# Designing a minibinder for a Dielma fastidiosa phosphohydrolase

Target phosphohydrolase: MSDSMVTQSGERVTPLACDEKQIHIEDIAHALSQLCRANGHTKYFYSVGQHCINCALEAKARGFGKQLQLTALLHDASEAYMADLIRPIKQQMPKYCEAEDQLLAVILKKYGLDPELPASIKMIDDAMLAAEFKDLVGPELIEYQAELITEPDLKEKTCSEIKQTYLKLFQELTQ

Starting binder, 63 residues: QSVIEEIARLSPDRAQARREMLFYIQFVFNKFLRSDPSDPEARRRALREFLDAVREYLRWLRQ

A model of the two together, with the target as the first chain:
């Protein structure tokens, strides 16, 4: 109990000692669709779920295959269990970063993916963050403009809409 | 395996690989530019990553 949580599906999960059997995509999509980016300081609600959808669509636009698109969709899935801790705080907590990487590796392995994120996914994530901050937080907070080839959808959407889109995209990428 | 080789393997064709490699070179150069001046080891590592990326890219172009 002290080391575990109960998810929306009713699953009991131990985030710091997670078993693949405890991981369900429905719980990930549910949690990420309700989890705010930038600790809630965007102009309006913009979720980690919406961010991940946008990253997967960018990977698709760059011509990457389904496995890399799925990796982009899942690259923040550990945050469904550990929250989206902002970089200035997280960088001071190496044990938190290690635990987050370990949980993400379990999630990626469950879905047949490389447990280490390739550089292309990290580059998409950085470029997406720059675009998001420019439009949703403030343009003067980003020192450089990384390139996206898509124009990501940054409009305000409901949690339910994002959850449904996330799950549909997951199903398309795993068939 | 270098990041340039990884990009070559993951990209759908040579034109897209080249574009992605140039994004990677820009990405690592920007990491160097943003690095903390009070941490000279981190700055040297970022610069070496950039120079290695350029060297590997030029090697790849010759193939």
């Amino acid at each position: 109990m002290s080391d575990s949580m109960v998810t929306q599906s009713g699953e009991r999960v131990t985030p710091l000692a997670c078993d693949e059997k405890q991981i369900h995509i429905e719980d990930i999509a549910h949690a990420l669709s309700q989890l705010c980016r930038a600790n809630g300081h965007t102009k309006y609600f913009y979720s980690v779920g919406q961010h991940c959808i946008n990253c997967a669509l960018e990977a698709k636009a760059r011509g990457f295959g389904k496995q890399l698109q799925l990796t982009a969709l899942l690259h923040d899935a550990s945050e469904a269990y550990m929250a989206d801790l902002i970089r200035p705080i997280k960088q001071q907590m190496p044990k938190y970063c290690e635990a987050e990487d370990q949980l993400l590796a379990v999630i990626l392995k469950k879905y047949g993916l490389d447990p280490e994120l390739p550089a292309s996914i990290k580059m998409i994530d950085d470029a997406m963050l720059a675009a998001e901050f420019k439009d949703l937080v403030g343009p003067e907070l980003i020192e450089y403009q990384a390139e996206l080839i898509t124009e990501p959808d940054l409009k305000e959407k409901t949690c339910s809409e994002i959850k449904q889109t996330y799950l549909k995209l997951f199903q398309e990428l795993t068939q | 395996q270098s990041v340039i080789e990884e990009i070559a393997r993951l990209s759908p064709d040579r034109a897209q690989a080249r574009r992605e490699m140039l994004f990677y070179i820009q990405f690592v150069f920007n990491k160097f530019l943003r690095s903390d001046p009070s941490d000279p080891e981190a700055r040297r590592r970022a610069l070496r990553e950039f120079l290695d990326a350029v060297r590997e890219y030029l090697r790849w172009l010759r193939q």

The target site combines helical residues, including Arg62, Leu68, Ser120 and Met123, with loops carrying Phe64, Pro118, Tyr144 and Glu147. The starting binder meets it through helices 1 and 2 and their connecting loop.

All structures and binding outcomes here are computed, not measured. Each variant mutates the incumbent, the best binder design so far.

## 1. Positions 10, 16 and 24

Problem: What follows from mutating Leu10 to Arg, Gln16 to Tyr and Tyr24 to Ile?

Solution: The variant is a far poorer predicted binder, with no reliable placement. The original residues, spread over both helices, touch target Leu68, Arg62 and Met123, respectively. A charge beside nonpolar Leu68 could be costly, but no mutation is tested separately.

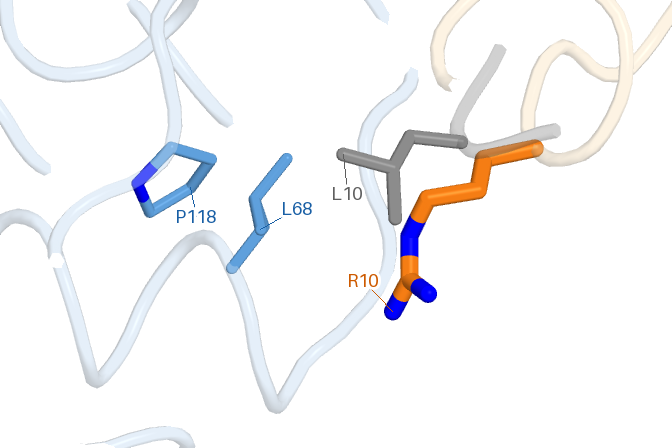
Leu10 to Arg, overlaid on the earlier pose, with the old side chain gray, the new orange, and target Leu68 and Pro118 blue. The close-ups each come from a single predicted structure, whose polar contacts are dashed; the text follows the consensus of the predictions, so the two can differ.

## 2. Position 34

Problem: Does Arg34 to Lys, on helix 2, matter?

Solution: Predicted binding is about the same, so the incumbent stays. Arginine packs against and hydrogen-bonds to target Tyr144, whereas lysine forms a salt bridge with target Glu143. One interaction plausibly compensates for the other.

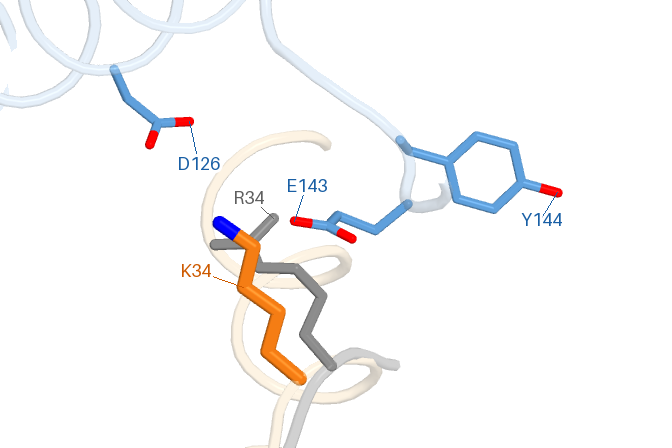
Arg34 to Lys beside target Asp126, Glu143 and Tyr144.

## 3. Positions 19, 20 and 26

Problem: How does helix 2 take Arg19 to Phe, Glu20 to Leu and Gln26 to Arg?

Solution: The result is a much poorer predicted binder of uncertain pose. Binder Arg19 and Gln26 only graze the target, but Glu20 pairs with target Arg62 and hydrogen-bonds to target Ser120. Leucine can do neither, making it a suspect.

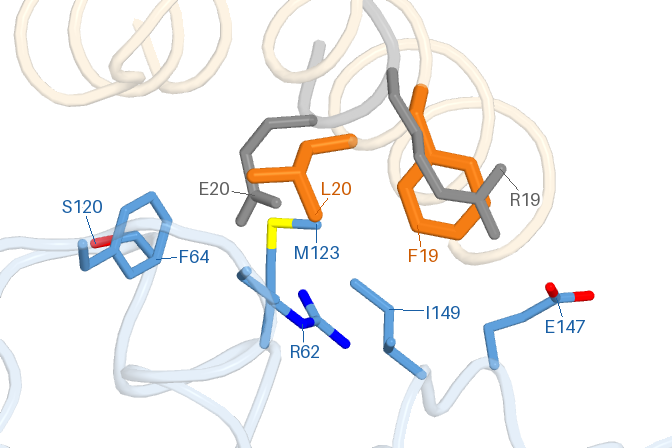
Glu20 to Leu and Arg19 to Phe near target Arg62, Ser120 and Ile149.

## 4. Position 23

Problem: What does Phe23 to Asn do on helix 2?

Solution: It makes a poorer predicted binder. The phenyl ring rests against target Arg62 and Glu147, while asparagine scarcely reaches target Arg62 and Met123. The small polar side chain probably covers too little surface.

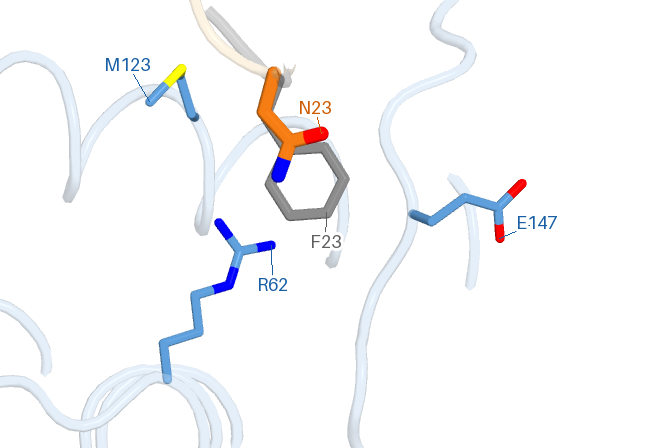
Phe23 to Asn with target Arg62, Met123 and Glu147.

## 5. Positions 6, 12 and 23

Problem: What about Glu6 to Thr, Pro12 to Arg and Phe23 to Tyr?

Solution: This far poorer predicted binder cannot be placed confidently. In the incumbent, Glu6 on helix 1 hydrogen-bonds to the backbone of target Ala119, and loop residue Pro12 touches target Gly63. Disturbing these contacts, or adding a hydroxyl to the packed ring, might be responsible.

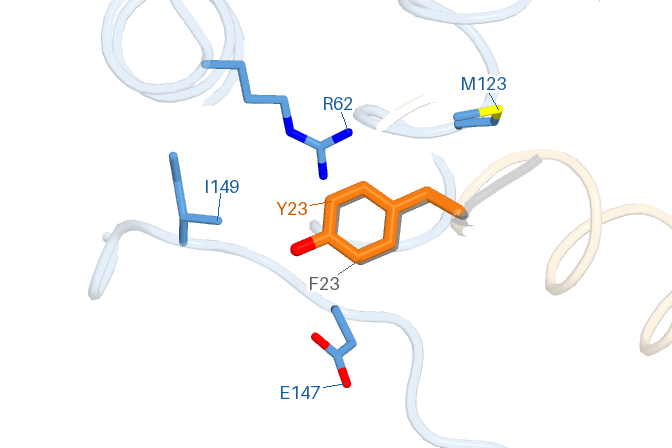
Phe23 to Tyr, overlaid on the earlier pose, near target Arg62, Met123 and Glu147.

## 6. Positions 11, 16 and 23

Problem: How do Ser11 to Trp, Gln16 to Trp and Phe23 to His fare?

Solution: They yield a much poorer predicted binder without a dependable pose. Binder Ser11, in the loop, skims target Phe64, and binder Gln16 hydrogen-bonds to the backbone of target Arg62. Tryptophans may crowd this area, while histidine makes position 23 more polar.

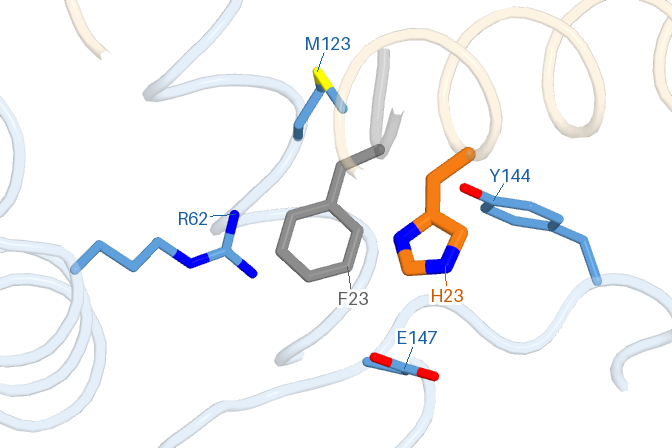
Phe23 to His among target Arg62, Met123, Tyr144 and Glu147.

## 7. Position 24

Problem: What comes of Tyr24 to Trp, on helix 2?

Solution: The variant is a comparable predicted binder and is not kept. Tryptophan retains the packing against target Met123 and also reaches target Ala119. There seems to be room for a larger ring, but little reward.

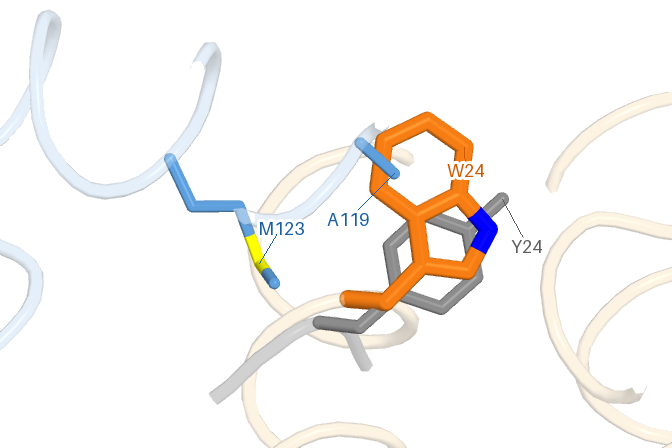
Tyr24 to Trp beside target Ala119 and Met123.

## 8. Positions 7, 11 and 20

Problem: What happens with Ile7 to His, Ser11 to Phe and Glu20 to Gln?

Solution: A far poorer predicted binder results, its placement unresolved. Binder Ile7 and Ser11 only brush target Ser120 and Phe64. Glutamine removes the charge that pairs with target Arg62, though added bulk in the loop could also contribute.

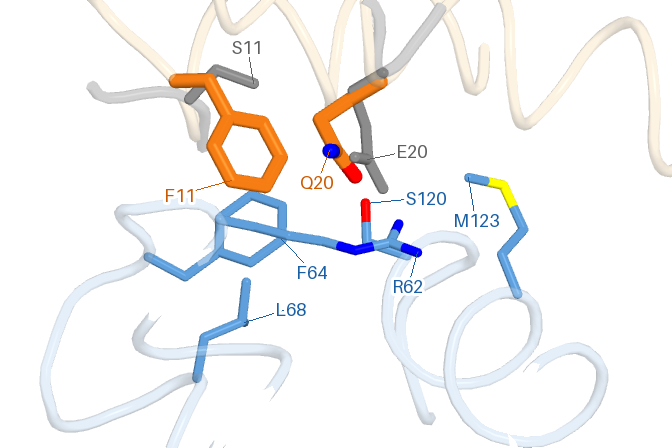
Glu20 to Gln and Ser11 to Phe, overlaid on the earlier pose, near target Arg62, Phe64 and Ser120.

## 9. Position 10

Problem: How does helix 1 respond to Leu10 to Ala?

Solution: Predicted binding hardly changes, and the incumbent remains. Alanine touches target Phe64 instead of Leu68, while binder Arg34 loses contact with target Tyr144. Leucine's bulk appears dispensable.

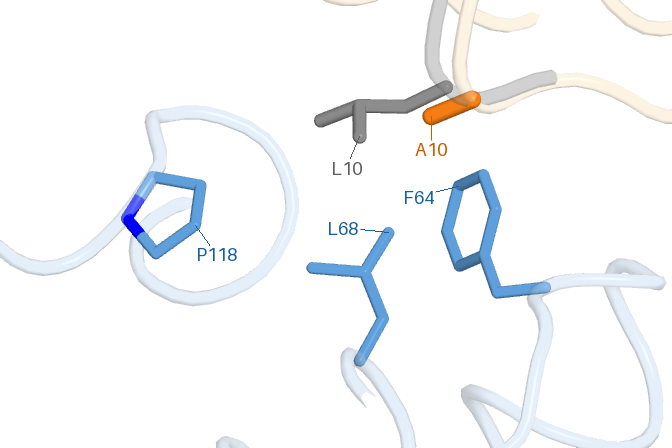
Leu10 to Ala with target Phe64, Leu68 and Pro118.

## 10. Positions 6, 10 and 12

Problem: What follows from Glu6 to Arg, Leu10 to Val and Pro12 to Glu?

Solution: The variant is a better predicted binder and becomes the incumbent. The pose shifts: binder position 6 leaves target Pro118 and Ala119 to form salt bridges with target Asp114 and Glu116. Binder Val10 grazes that aspartate, and binder Glu12 meets target Gln67.

On helix 2, Gln16 moves its hydrogen bond from the backbone of target Arg62 to that of Gly65, and binder Glu20 loses its salt bridge. Matching the acidic target loop with arginine plausibly helps, but the credit belongs to the combination.

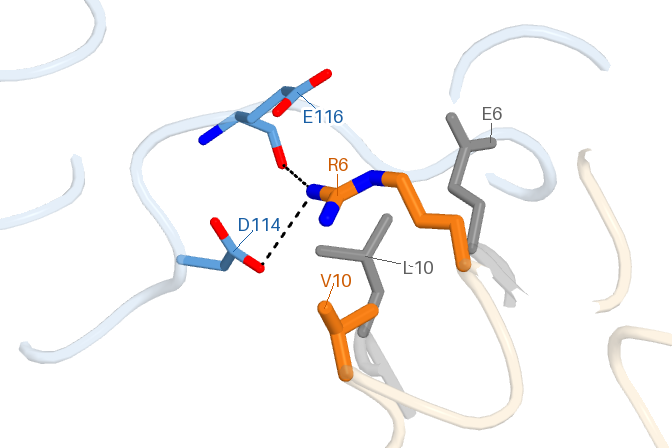
Glu6 to Arg and Leu10 to Val near target Asp114 and Glu116, with the old binder overlaid on the new pose.

## 11. Positions 20, 23 and 24

Problem: How do Glu20 to Asp, Phe23 to Thr and Tyr24 to Phe compare?

Solution: They give a much poorer predicted binder with no trustworthy pose. The incumbent's Phe23 now nestles among target Arg62, Phe64, Ser120, Met123, Ile124 and Ala146. Its Glu20 hydrogen-bonds to target Ser120, and its Tyr24 touches target Met123. Shortening positions 20 and 23 may leave this patch underfilled.

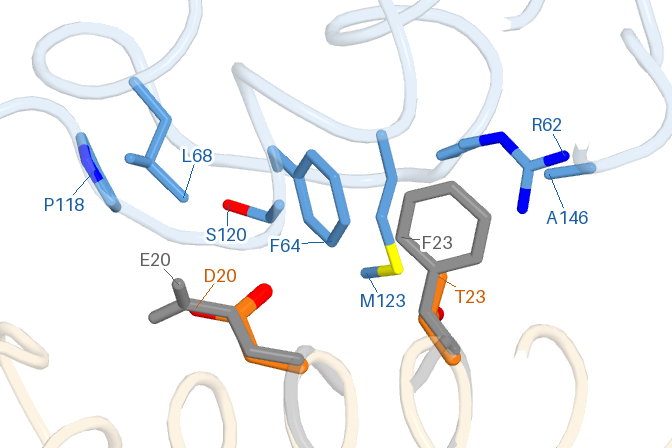
Phe23 to Thr and Glu20 to Asp, overlaid on the earlier pose, near target Phe64, Ser120 and Met123.

## 12. Positions 12, 23 and 34

Problem: What about Glu12 to Arg, Phe23 to Trp and Arg34 to Tyr?

Solution: This is a far poorer predicted binder, with uncertain placement. Tryptophan may overfill the space around binder Phe23, tyrosine cannot keep binder Arg34's salt bridge to target Glu147, and the charge beside target Gln67 reverses. These effects cannot be separated.

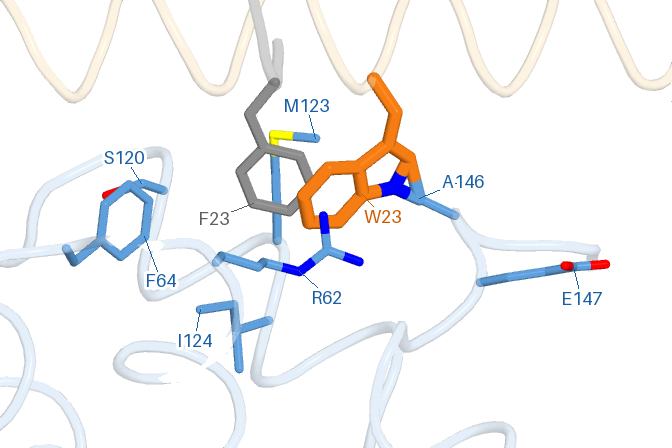
Phe23 to Trp among target Phe64, Met123, Ile124 and Ala146.

## 13. Position 10

Problem: What does Val10 to Gln do on helix 1?

Solution: It produces a better predicted binder, the new incumbent. Where valine hardly reaches target Asp114, glutamine packs against it and hydrogen-bonds both to it and to the backbone of target Glu116. The longer, polar side chain seems to suit this acidic loop. Meanwhile, binder Arg6 loses its salt bridges, and binder Arg9 pairs with target Glu116.

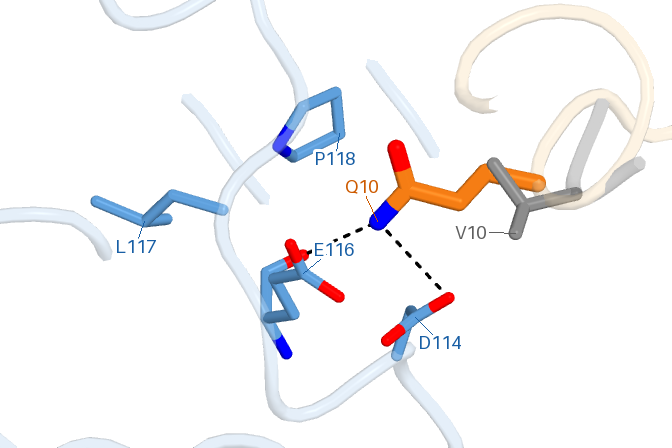
Val10 to Gln beside target Asp114, Glu116, Leu117 and Pro118.

## 14. Positions 6, 10 and 16

Problem: What happens with Arg6 to Glu, Gln10 to Ile and Gln16 to Thr?

Solution: The variant is a much poorer predicted binder in a different pose. Binder Glu6 regains its starting contacts, Ile10 lies against target Phe64 and Leu68, and binder Thr16 only brushes target Arg62. Losing the glutamines' hydrogen bonds is a likely contributor.

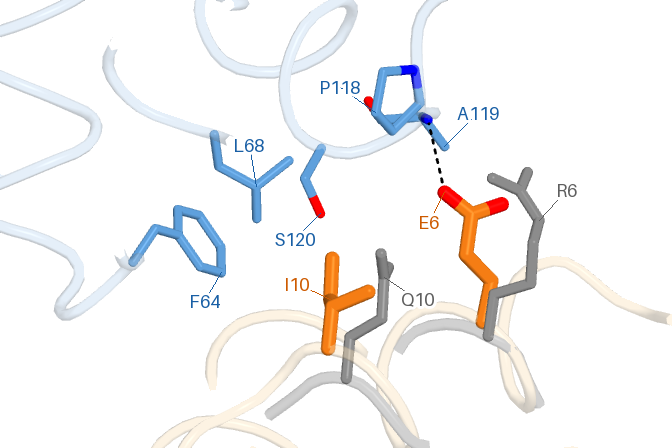
Gln10 to Ile and Arg6 to Glu near target Phe64, Leu68 and Pro118, with the old binder overlaid on the new pose.

## 15. Position 20

Problem: How does Glu20 to Asn fare?

Solution: It makes a poorer predicted binder. Glutamate lies along target Phe64 and Leu68 and hydrogen-bonds to target Ser120. Asparagine still touches Phe64 but bonds to target Arg62 in another pose, perhaps because it lacks glutamate's reach.

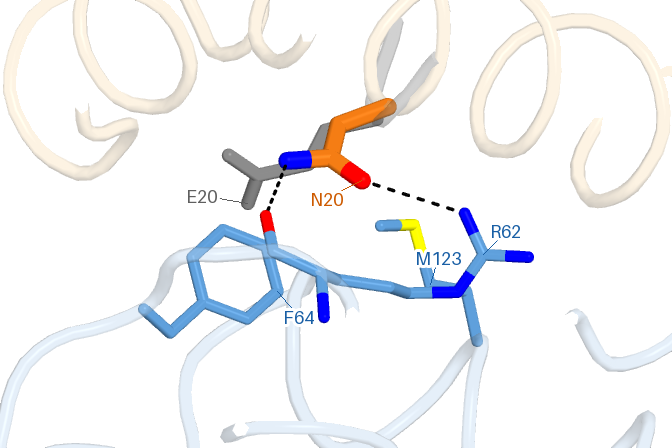
Glu20 to Asn near target Arg62, Phe64 and Met123, with the old binder overlaid on the new pose.

## 16. Position 20

Problem: What comes of Glu20 to Thr?

Solution: A far poorer predicted binder emerges, with no reliable pose. Short, branched threonine probably cannot both pack against target Leu68 and reach target Ser120. It also lacks the charge and is less favorable in helices.

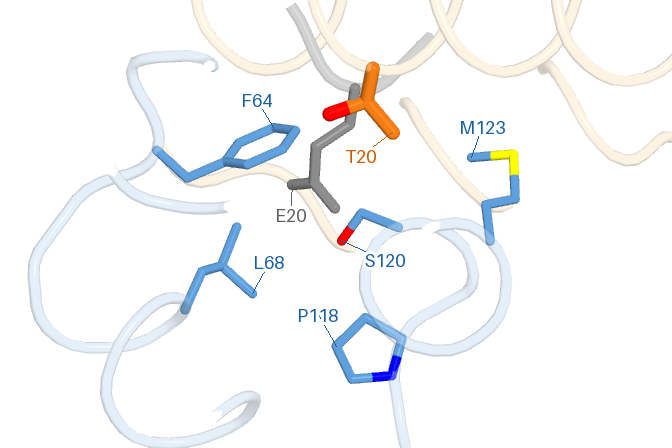
Glu20 to Thr with target Phe64, Leu68 and Ser120.

## 17. Positions 6, 23 and 34

Problem: What follows from Arg6 to Trp, Phe23 to Met and Arg34 to Lys?

Solution: The design is a much poorer predicted binder, its position unresolved. Binder Arg6 makes little contact, and lysine at 34 is tolerated in variant 2, albeit in the earlier pose. Suspicion therefore falls on replacing the flat ring beside target Phe64 with flexible methionine, though this is unproven.

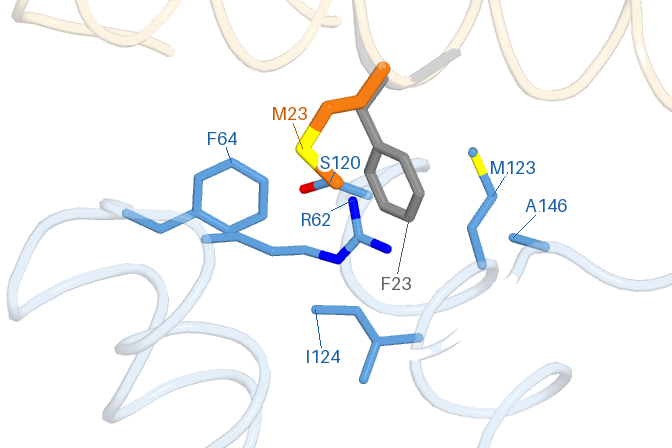
Phe23 to Met, overlaid on the earlier pose, near target Phe64, Met123 and Ile124.

## 18. Position 29

Problem: Does Phe29 to Tyr, on helix 2, matter?

Solution: The variant is a similar predicted binder, so the incumbent stands. Neither ring makes lasting contact with the target, which presumably leaves the hydroxyl little to affect.

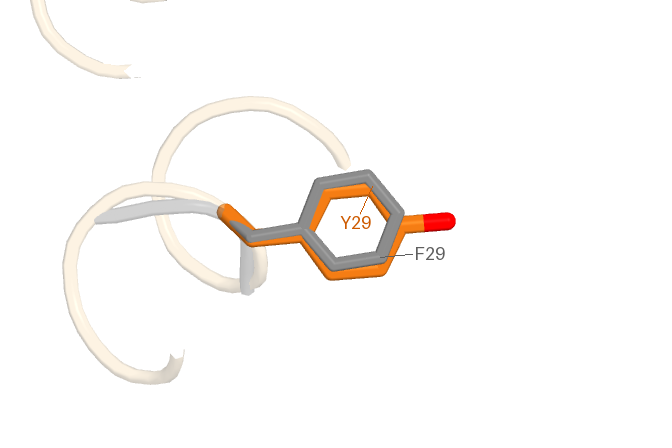
Phe29 to Tyr, with no target residue close enough to draw.

## What the predictions favor

The best design is variant 13, a far better predicted binder than the start. It carries Glu6 to Arg, Leu10 to Gln and Pro12 to Glu, and its interface is modelled with confidence.

Final binder: QSVIERIARQSEDRAQARREMLFYIQFVFNKFLRSDPSDPEARRRALREFLDAVREYLRWLRQ

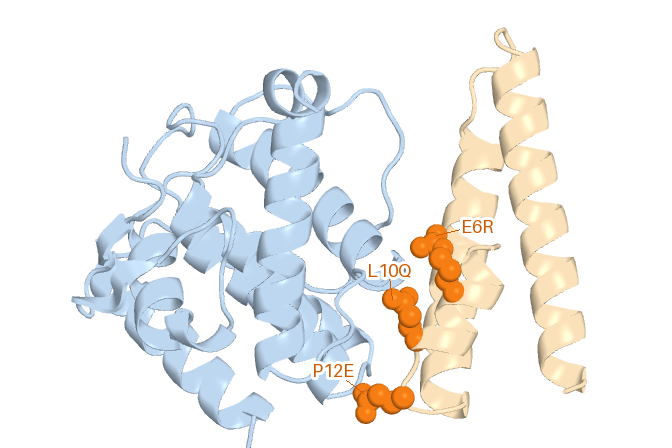
The final complex, with the target pale blue, the binder pale orange and side chains that differ from the start as orange spheres.

On helix 2, the predictions favor phenylalanine at 23, against the largely nonpolar patch around target Phe64, Met123 and Ile124, and glutamate at 20, reaching target Ser120. Binder Gln16 bonds to the target backbone, while binder Phe27, Asn30, Lys31 and Arg34 gather around target Tyr144. On helix 1, they favor polar partners for target Asp114 and Glu116: glutamine at 10, with arginine nearby at 9.

They argue against shorter polar residues at binder positions 20 and 23. Every variant altering either position is a poorer predicted binder, although most carry other mutations too. Enlarging the ring at 24 or adding a hydroxyl at 29 brings no expected gain.